The target was the AA1-like domain-containing protein of Cryomyces minteri.

Target sequence: MRLAALASSTLFTLATAAPVLEKRFVEETPWHLTKFFAFTAAPGPDGVSAISFHFCDTNAGIEVETECSRTLPPGSGRSPVDPDTYYPCKNATVRFQFKGCREELQGFFQARRVGPPGLDVVTAFGSANTTLQIVESDAGTKAWSKSIDVPITALIA

Starting minibinder: EPAFIIDFTGDVPIIRKSRDFLRRLKKLLKRLKKHPGKSRFFYRIFKQVYDEYKRNGGRFYILDR

The two are predicted to dock like this:
Amino acid sequence: MRLAALASSTLFTLATAAPVLEKRFVEETPWHLTKFFAFTAAPGPDGVSAISFHFCDTNAGIEVETECSRTLPPGSGRSPVDPDTYYPCKNATVRFQFKGCREELQGFFQARRVGPPGLDVVTAFGSANTTLQIVESDAGTKAWSKSIDVPITALIA
Amino acid sequence: EPAFIIDFTGDVPIIRKSRDFLRRLKKLLKRLKKHPGKSRFFYRIFKQVYDEYKRNGGRFYILDR
């Protein structure tokens, strides 16, 4: 029988637990990114590197829908983003960072400043590791996904 | 400069707070109530933080940064 297990559970229950927030006191919806692509053009005078996706936040009271993109001048021959830089979307309260396809990790990080209009008092940070479809050609390398969910991982106030 | 950070990446949410945490949180809650249609998500979360802090006698499990 489980007498030892019950005694162990009782002992843990009687012990004063460290005060912590309840794990699930926050009910939030991940951010939705759709039609994501990042393209690094091959070297050459005509290649255009670009990143683009649609961003949607449906969390009540902080809803936003915006387009996020960067396009480099032709001939840049490099990634459309610096992996350590946050870039603004059309709605500048949304900023994104894309770390690209590192050898063992594909990551996508976003930070968003949110709050009542005129009150930029809270920043929500979301991040996700995601698997992107990679297509290589003479024109360059495309990383894409139809959709990406990015959970909110921190709030800074 | 921030009043606090709530980190949800682990199994247990962790709060880092400033020395003025309680005063700034109360002020933040009052401002959020003035904009109910634009702050419902944040008000719910920060109210839970405040209530938990008060219920536990002003203690959280905190990572010092």
């Amino acid at each position: 029988m489980r007498l030892a297990a019950l005694a162990s559970s009782t002992l843990f229950t009687l012990a004063t637990a460290a005060p912590v927030l309840e794990k699930r006191f926050v009910e939030e919806t991940p951010w939705h990114l759709t039609k994501f692509f990042a393209f690094t053009a091959a070297p050459g005078p005509d290649g255009v590197s670009a990143i683009s996706f649609h961003f949607c936040d449906t969390n009540a009271g902080i809803e936003v829908e915006t387009e996020c993109s960067r396009t480099l001048p032709p001939g840049s021959g490099r990634s459309p983003v610096d992996p350590d830089t946050y870039y603004p979307c059309k709605n500048a309260t949304v900023r994104f960072q894309f770390k690209g396809c590192r050898e063992e990790l594909q990551g996508f990080f976003q930070a968003r400043r949110v709050g009542p209009p005129g009150l930029d008092v809270v920043t929500a940070f979301g991040s996700a590791n995601t698997t992107l479809q990679i297509v290589e050609s003479d024109a360059g390398t495309k990383a894409w996904s139809k959709s990406i969910d990015v959970p909110i991982t921190a709030l800074i106030a | 400069e921030p009043a606090f950070i709530i980190d949800f990446t682990g199994d247990v949410p962790i709060i880092r707070k400033s020395r003025d945490f309680l005063r700034r949180l109360k002020k933040l809650l009052k401002r959020l109530k003035k904009h109910p249609g634009k702050s419902r998500f944040f008000y719910r979360i920060f109210k839970q933080v405040y209530d938990e802090y008060k219920r536990n006698g002003g203690r959280f499990y905190i990572l010092d940064r």

Every structure and outcome below was predicted by computer, and none was measured.

## Mutant 1

The starting binder received Phe4→Ala + Arg31→Lys + Phe41→Tyr. Phe4, in its first strand, lay against target Ala157, Arg31 grazed target Leu119, and Phe41, in its second helix, nestled among target Glu28, Asn59, Ile62 and Ile152.

The mutant ranked lower, so the starting design remained the current lead. Ala4 kept a backbone hydrogen bond to target Ala157 but lost the packing, and Lys31 grazed target Val121. Tyr41 added contact with target Leu155 and a backbone bond to target Ala60. These gains evidently did not suffice, though no single mutation could be blamed.

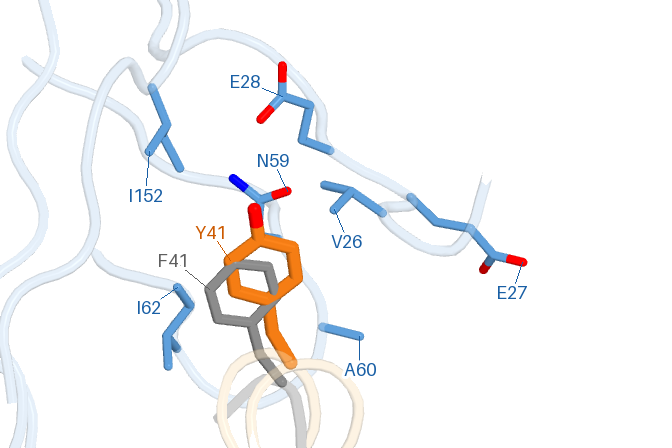
Phe41→Tyr near target Glu28, Asn59, Ile62 and Ile152, with the old side chain gray, the new one orange and target residues blue. Here and below, any dashes link polar atoms that lie close in one sampled model; the text counts only contacts that most of the models share.

## Mutant 2

Ile15→Met + Ile45→Leu + Gln48→Phe altered the second strand and second helix. Ile15 had touched target Leu21, Ile45 had met target Phe25, Val26 and Leu155, and Gln48 had brushed target Phe25.

This combination ranked lower and could not be placed reliably on the target. Both isoleucine replacements were hydrophobic, so side-chain shape, or the added ring at position 48, may have mattered.

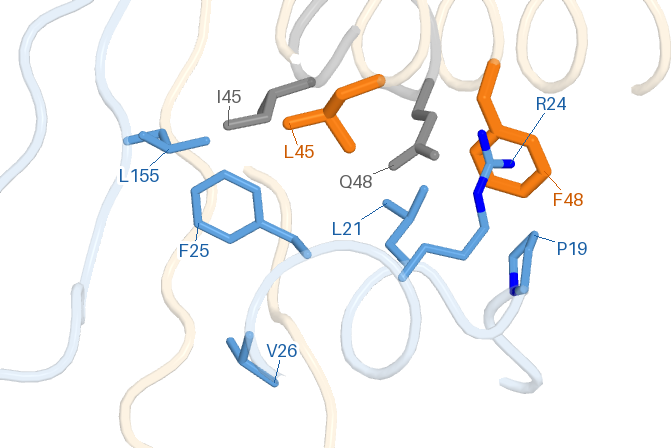
Ile45→Leu + Gln48→Phe beside target Phe25, Val26 and Leu155.

## Mutant 3

Next came Ala3→Asp + Ile6→Arg + Tyr61→Phe. Ala3 and Ile6 formed backbone hydrogen bonds with target Ala157 and Leu155, respectively, while the binder's Tyr61 had no lasting partner.

It ranked far lower, with no dependable binding arrangement. Placing charges beside a hydrophobic target strand may have disrupted the strand pairing.

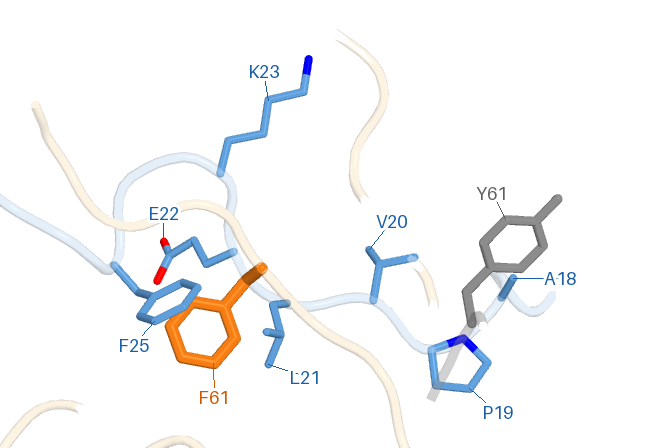
Tyr61→Phe, overlaid on the earlier pose, with target Pro19, Leu21 and Glu22.

## Mutant 4

In Asp11→Val + Phe41→Met + Gln48→Met, the main contact residue was Phe41, beside target Glu28, Asn59, Ile62 and Ile152. Asp11 made no consistent contact, and Gln48 skimmed target Phe25.

The mutant ranked lower. Met41 lost target Glu28, and Met48 reached target Leu21. As the binder shifted, its Leu32 gained target Leu119 and its Phe42 left target Val114. Flexible methionine may have anchored the helix less well.

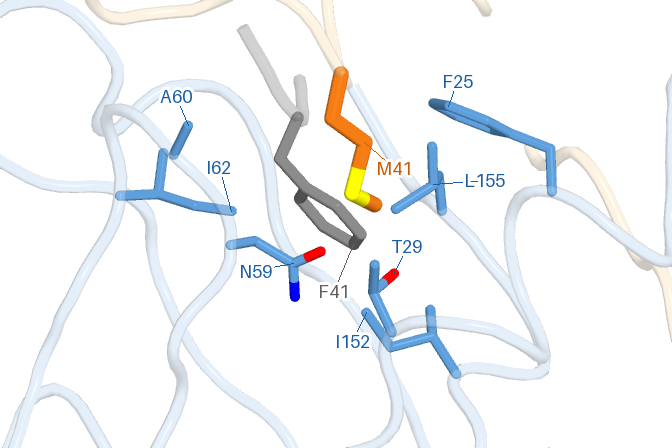
Phe41→Met among target Asn59, Ile62 and Ile152.

## Mutant 5

Arg59→Met removed a charge from a binder loop that just reached target Pro19.

The ranking hardly changed. The binder moved and Met59 found no stable partner, suggesting that the original contact contributed little.

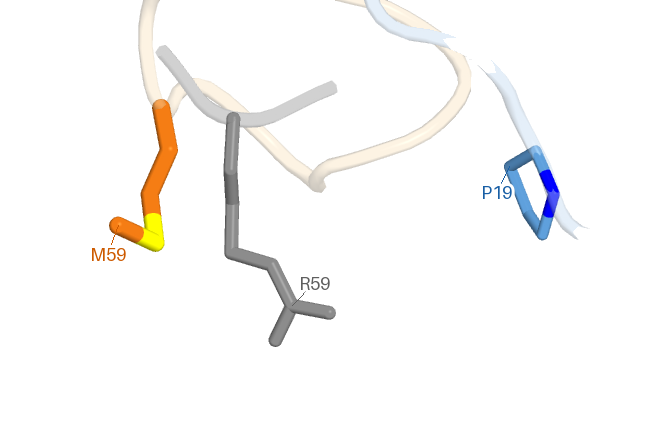
Arg59→Met with target Pro19.

## Mutant 6

Phe4→Trp + Ser39→Thr + Phe41→Tyr enlarged three side chains. Phe4 had rested on target Ala157, Ser39 had grazed target Gly61 and Pro116, and Phe41 had contacted target Glu28, Asn59, Ile62 and Ile152.

Together they ranked lower. Trp4 retained its contacts and Thr39 met target Leu119, but Tyr41 lost target Glu28 and Ile152, and binder Phe42 lost target Val114. The extra bulk may have caused the accompanying shift of the binder.

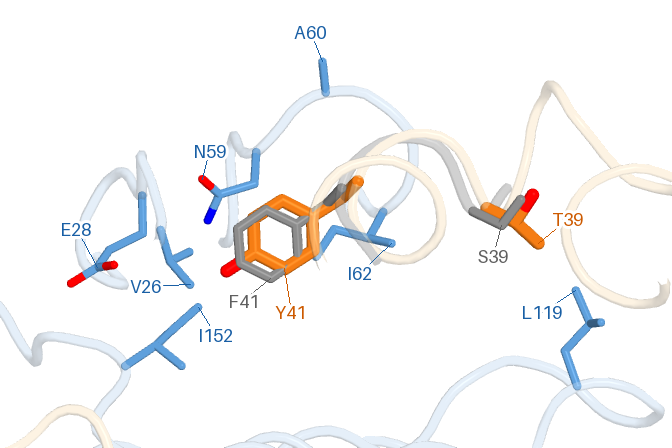
Ser39→Thr + Phe41→Tyr near target Asn59, Ile62 and Leu119.

## Mutant 7

His35→Asn + Lys38→Arg + Phe42→Tyr changed the second helix and the loop before it. His35 had touched target Pro116, Lys38 had brushed target Gly61 and Ile62, and Phe42 had covered target Ile62, Val114, Val122 and Leu155.

The mutant ranked about level with the current lead and was not kept. Asn35 lost contact, Arg38 stayed peripheral, and Tyr42 retained all but target Val114. A new backbone bond between binder Thr9 and target Thr153 may have offset the losses.

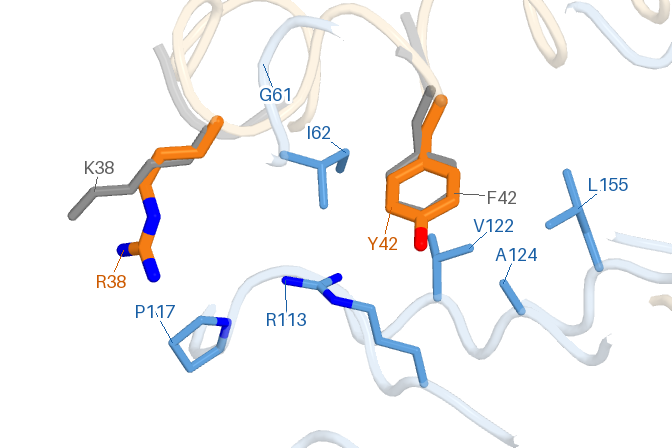
Lys38→Arg + Phe42→Tyr with target Ile62, Pro117, Val122 and Leu155.

## Mutant 8

Ile15→Arg replaced the second-strand residue that leaned on target Leu21.

This mutation ranked lower and left the binder's placement uncertain. A long, charged side chain was probably a poor substitute beside leucine, and may also have unsettled the binder's fold.

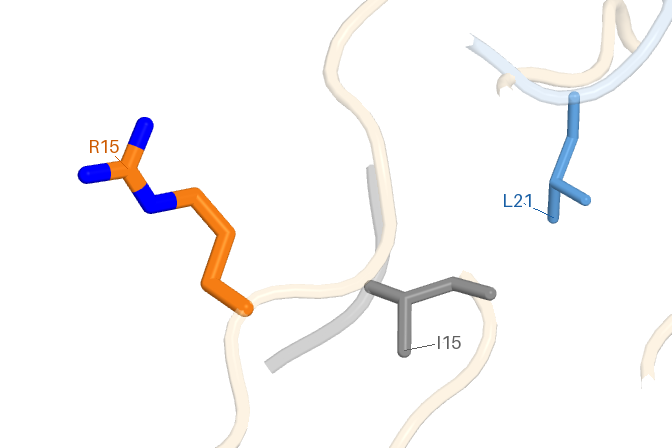
Ile15→Arg, superimposed on the earlier pose, beside target Leu21.

## Mutant 9

Pro13→Glu altered a loop residue lying against target Leu21, Glu22 and Phe25.

The mutant ranked far lower, and no reliable complex emerged. Losing proline probably loosened the loop and removed nonpolar packing, while the new carboxylate may have repelled target Glu22.

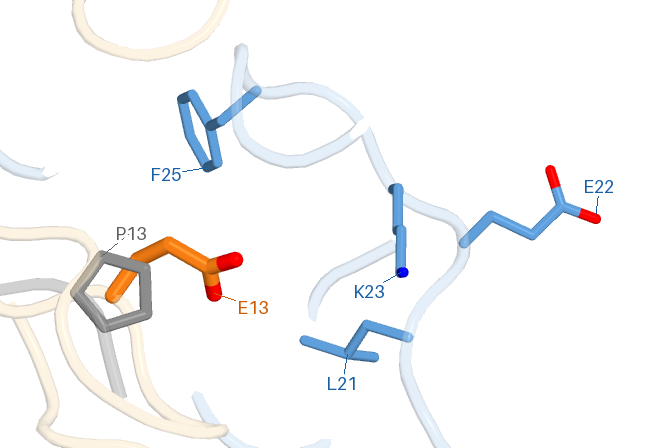
Pro13→Glu near target Leu21, Glu22 and Phe25.

## Mutant 10

The next set was Thr9→Val + Phe41→Pro + Phe46→Tyr. Thr9 had touched target Thr153, Phe41 the target patch around Asn59 and Ile62, and Phe46 target Val122, Leu155 and Ala157.

It too ranked far lower, without a trustworthy placement. Proline may have distorted the start of the helix, or the Tyr46 hydroxyl may have been costly to bury among nonpolar residues.

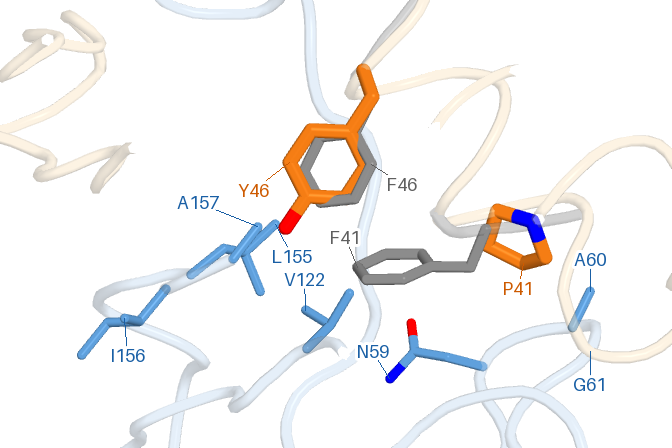
Phe41→Pro + Phe46→Tyr, overlaid on the earlier pose, with target Asn59, Val122 and Leu155.

## Mutant 11

Ala3→Thr + Thr9→Leu + Arg44→Phe followed. Ala3 had bonded through its backbone to target Ala157, Thr9 had contacted target Thr153, and Arg44 had skimmed target Glu27.

The result ranked far lower than the current lead. The modelled complex was too uncertain for its contacts to explain why.

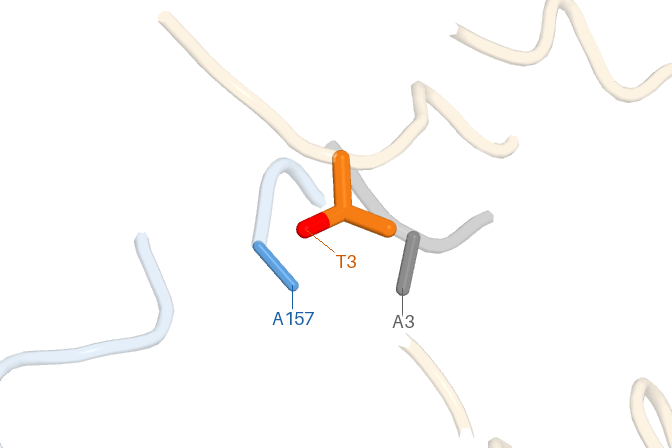
Ala3→Thr beside target Ala157.

## Mutant 12

Ile5→Tyr put a ring where the first strand touched target Ile156.

The mutant ranked about the same and was set aside. The binder shifted, and Tyr5 spanned target Ala154 and Ile156. The position apparently tolerated a larger residue without benefiting from it.

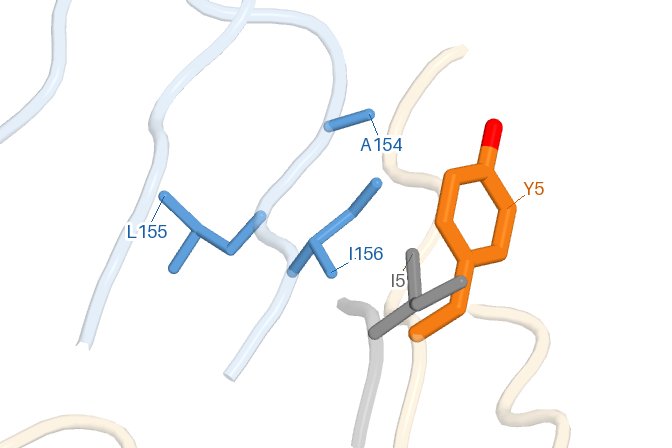
Ile5→Tyr alongside target Ala154, Leu155 and Ile156.

## Mutant 13

Phe41→Leu removed the ring that sat among target Glu28, Asn59, Ile62 and Ile152.

This mutant ranked higher and became the current lead. Leu41 retained only target Glu28 and Asn59, and binder Phe42 lost target Val114. In the shifted complex, however, binder Thr9 formed a backbone bond with target Thr153, and binder Leu32 reached target Leu119. A compact, helix-favoring leucine may have let the whole binder settle better despite touching less locally.

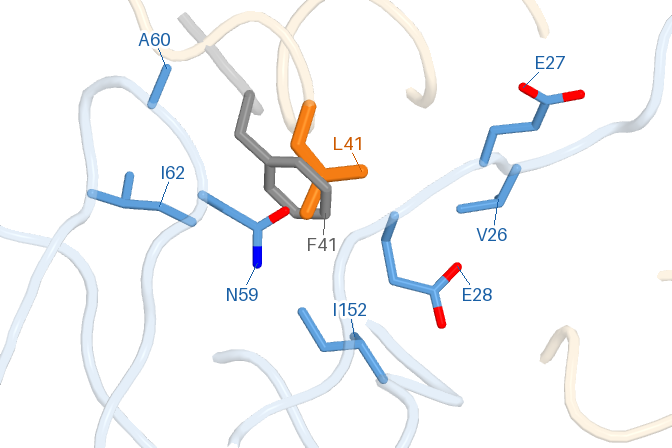
Phe41→Leu among target Glu28, Asn59, Ile62 and Ile152.

## Mutant 14

Phe42→Tyr + Gln48→Lys + Arg59→Lys was added to the Leu41 design. There, Phe42 covered target Ile62, Leu119, Val122 and Leu155, and Gln48 rested on target Phe25. Arg59 formed a salt bridge with target Glu22 and bonded to the backbone of target Lys23.

The combination ranked higher and was carried forward. Tyr42 kept all but target Leu119, Lys59 disengaged, and Lys48 added a hydrogen bond to the backbone of target Phe25. Binder Phe8 and Thr9 gained backbone bonds to target Arg24, as did binder Gly10 to target Phe25. These bonds may have outweighed the losses, which included binder Leu32 leaving target Leu119 and binder Ile45 leaving target Phe25.

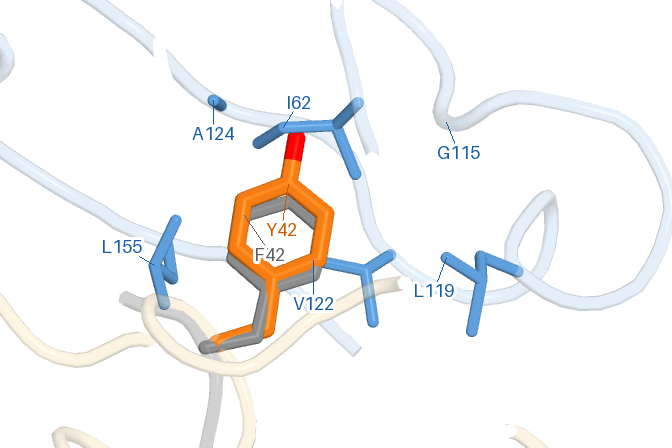
Phe42→Tyr with target Ile62, Leu119, Val122 and Leu155.

## Mutant 15

The current lead then received Ala3→Phe + Phe4→Leu + Arg40→Ser. Ala3 and Phe4 both bonded to the backbone of target Ala157, with Phe4 also packing against it, while Arg40 grazed target Ala60.

Ranking higher, this mutant took over as the current lead. The strand bonds persisted, Phe3 replaced position 4 in packing against target Ala157, and Ser40 brushed target Ala60 and Gly61. Binder Phe8 gained target Val26, binder Pro36 met target Gly61, and binder Leu41 bonded to the backbone of target Ala60. Closer seating against that target loop may have compensated for contacts lost between binder residues 9–11 and target Arg24 and Phe25.

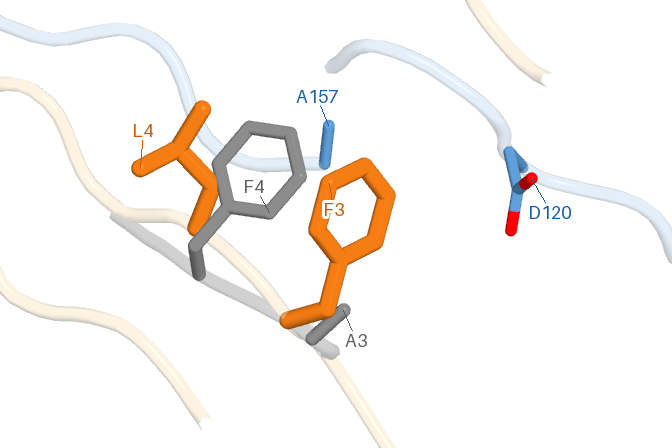
Ala3→Phe + Phe4→Leu near target Asp120 and Ala157, with the old binder overlaid on the new pose.

## Mutant 16

Val12→Pro + Leu41→Tyr + Ile45→Val changed a loop and the second helix. Val12 had no regular partner, Leu41 engaged target Glu28, Asn59, Ala60 and Ile62, and Ile45 touched target Val26 and Leu155.

The ranking was essentially unchanged, and the current lead stood. Tyr41 exchanged target Ile62 for Val26 and Ile152, Val45 added target Phe25, and Pro12 remained unengaged. Losses elsewhere, including the bond from binder Thr9 to target Thr153, may have cancelled these gains.

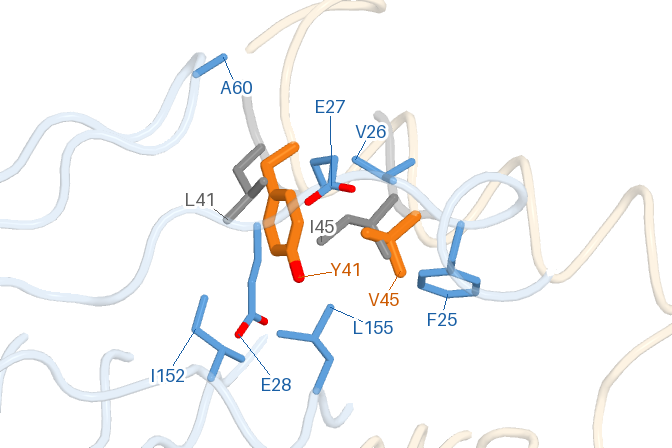
Leu41→Tyr + Ile45→Val with target Phe25, Val26, Glu28 and Ile152.

## Mutant 17

In Leu28→Lys + Pro36→Phe + Tyr42→Met, the first helix's Leu28 had skimmed target Val122 and Ala157. Pro36 had touched target Gly61, and Tyr42 target Ile62, Val122 and Leu155.

The mutant ranked lower. Lys28 bonded to the backbone of target Val121, Phe36 met target Ile62, Val114 and Gly115, and Met42 added target Val114. However, binder Thr9 lost its bond to target Thr153, and binder Phe46 left target Leu155. The hold on that target strand may have mattered more than the new contacts.

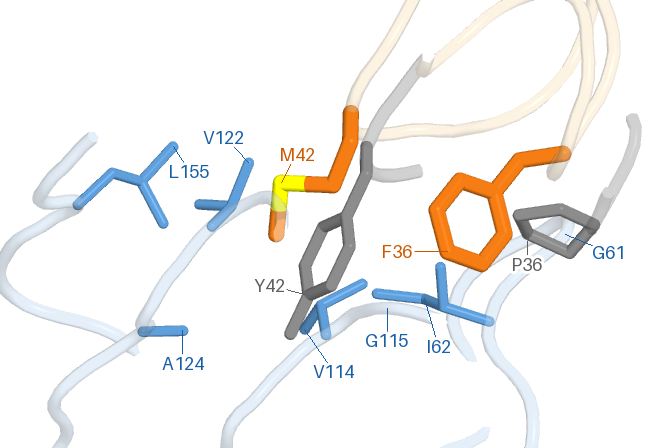
Pro36→Phe + Tyr42→Met near target Ile62, Val114, Val122 and Leu155.

## The resulting design

Mutant 15 was the best overall, ranking far higher than the start with a confidently predicted interface. It carried Ala3→Phe + Phe4→Leu + Arg40→Ser + Phe41→Leu + Phe42→Tyr + Gln48→Lys + Arg59→Lys.

Final sequence: EPFLIIDFTGDVPIIRKSRDFLRRLKKLLKRLKKHPGKSSLYYRIFKKVYDEYKRNGGKFYILDR

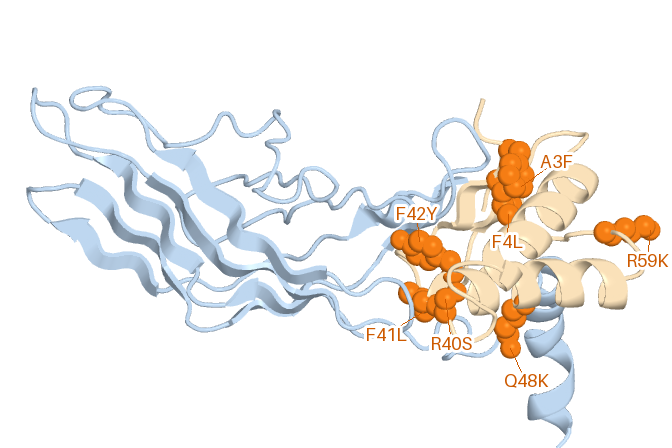
The final complex, with the target pale blue, the binder pale orange and side chains that differ from the start as orange spheres.

The predictions favored backbone pairing of binder residues 3–9 with target Thr153 through Ala157, supported by hydrophobic side chains at positions 3, 5 and 8. On the binder's second helix, Tyr42, Ile45 and Phe46 supplied aromatic and branched side chains to cover target Val26, Ile62, Val122 and Leu155. Compact leucine at binder position 41 was the only improvement isolated by a single mutation; Lys48, beside target Phe25, and the other retained changes were favored only in groups.

The predictions argued against replacing binder Pro13 with glutamate or Ile15 with arginine, where nonpolar side chains were preferred. Less certainly, because these came in combinations, they disfavored charges in the pairing strand, proline at position 41 and tyrosine at position 46.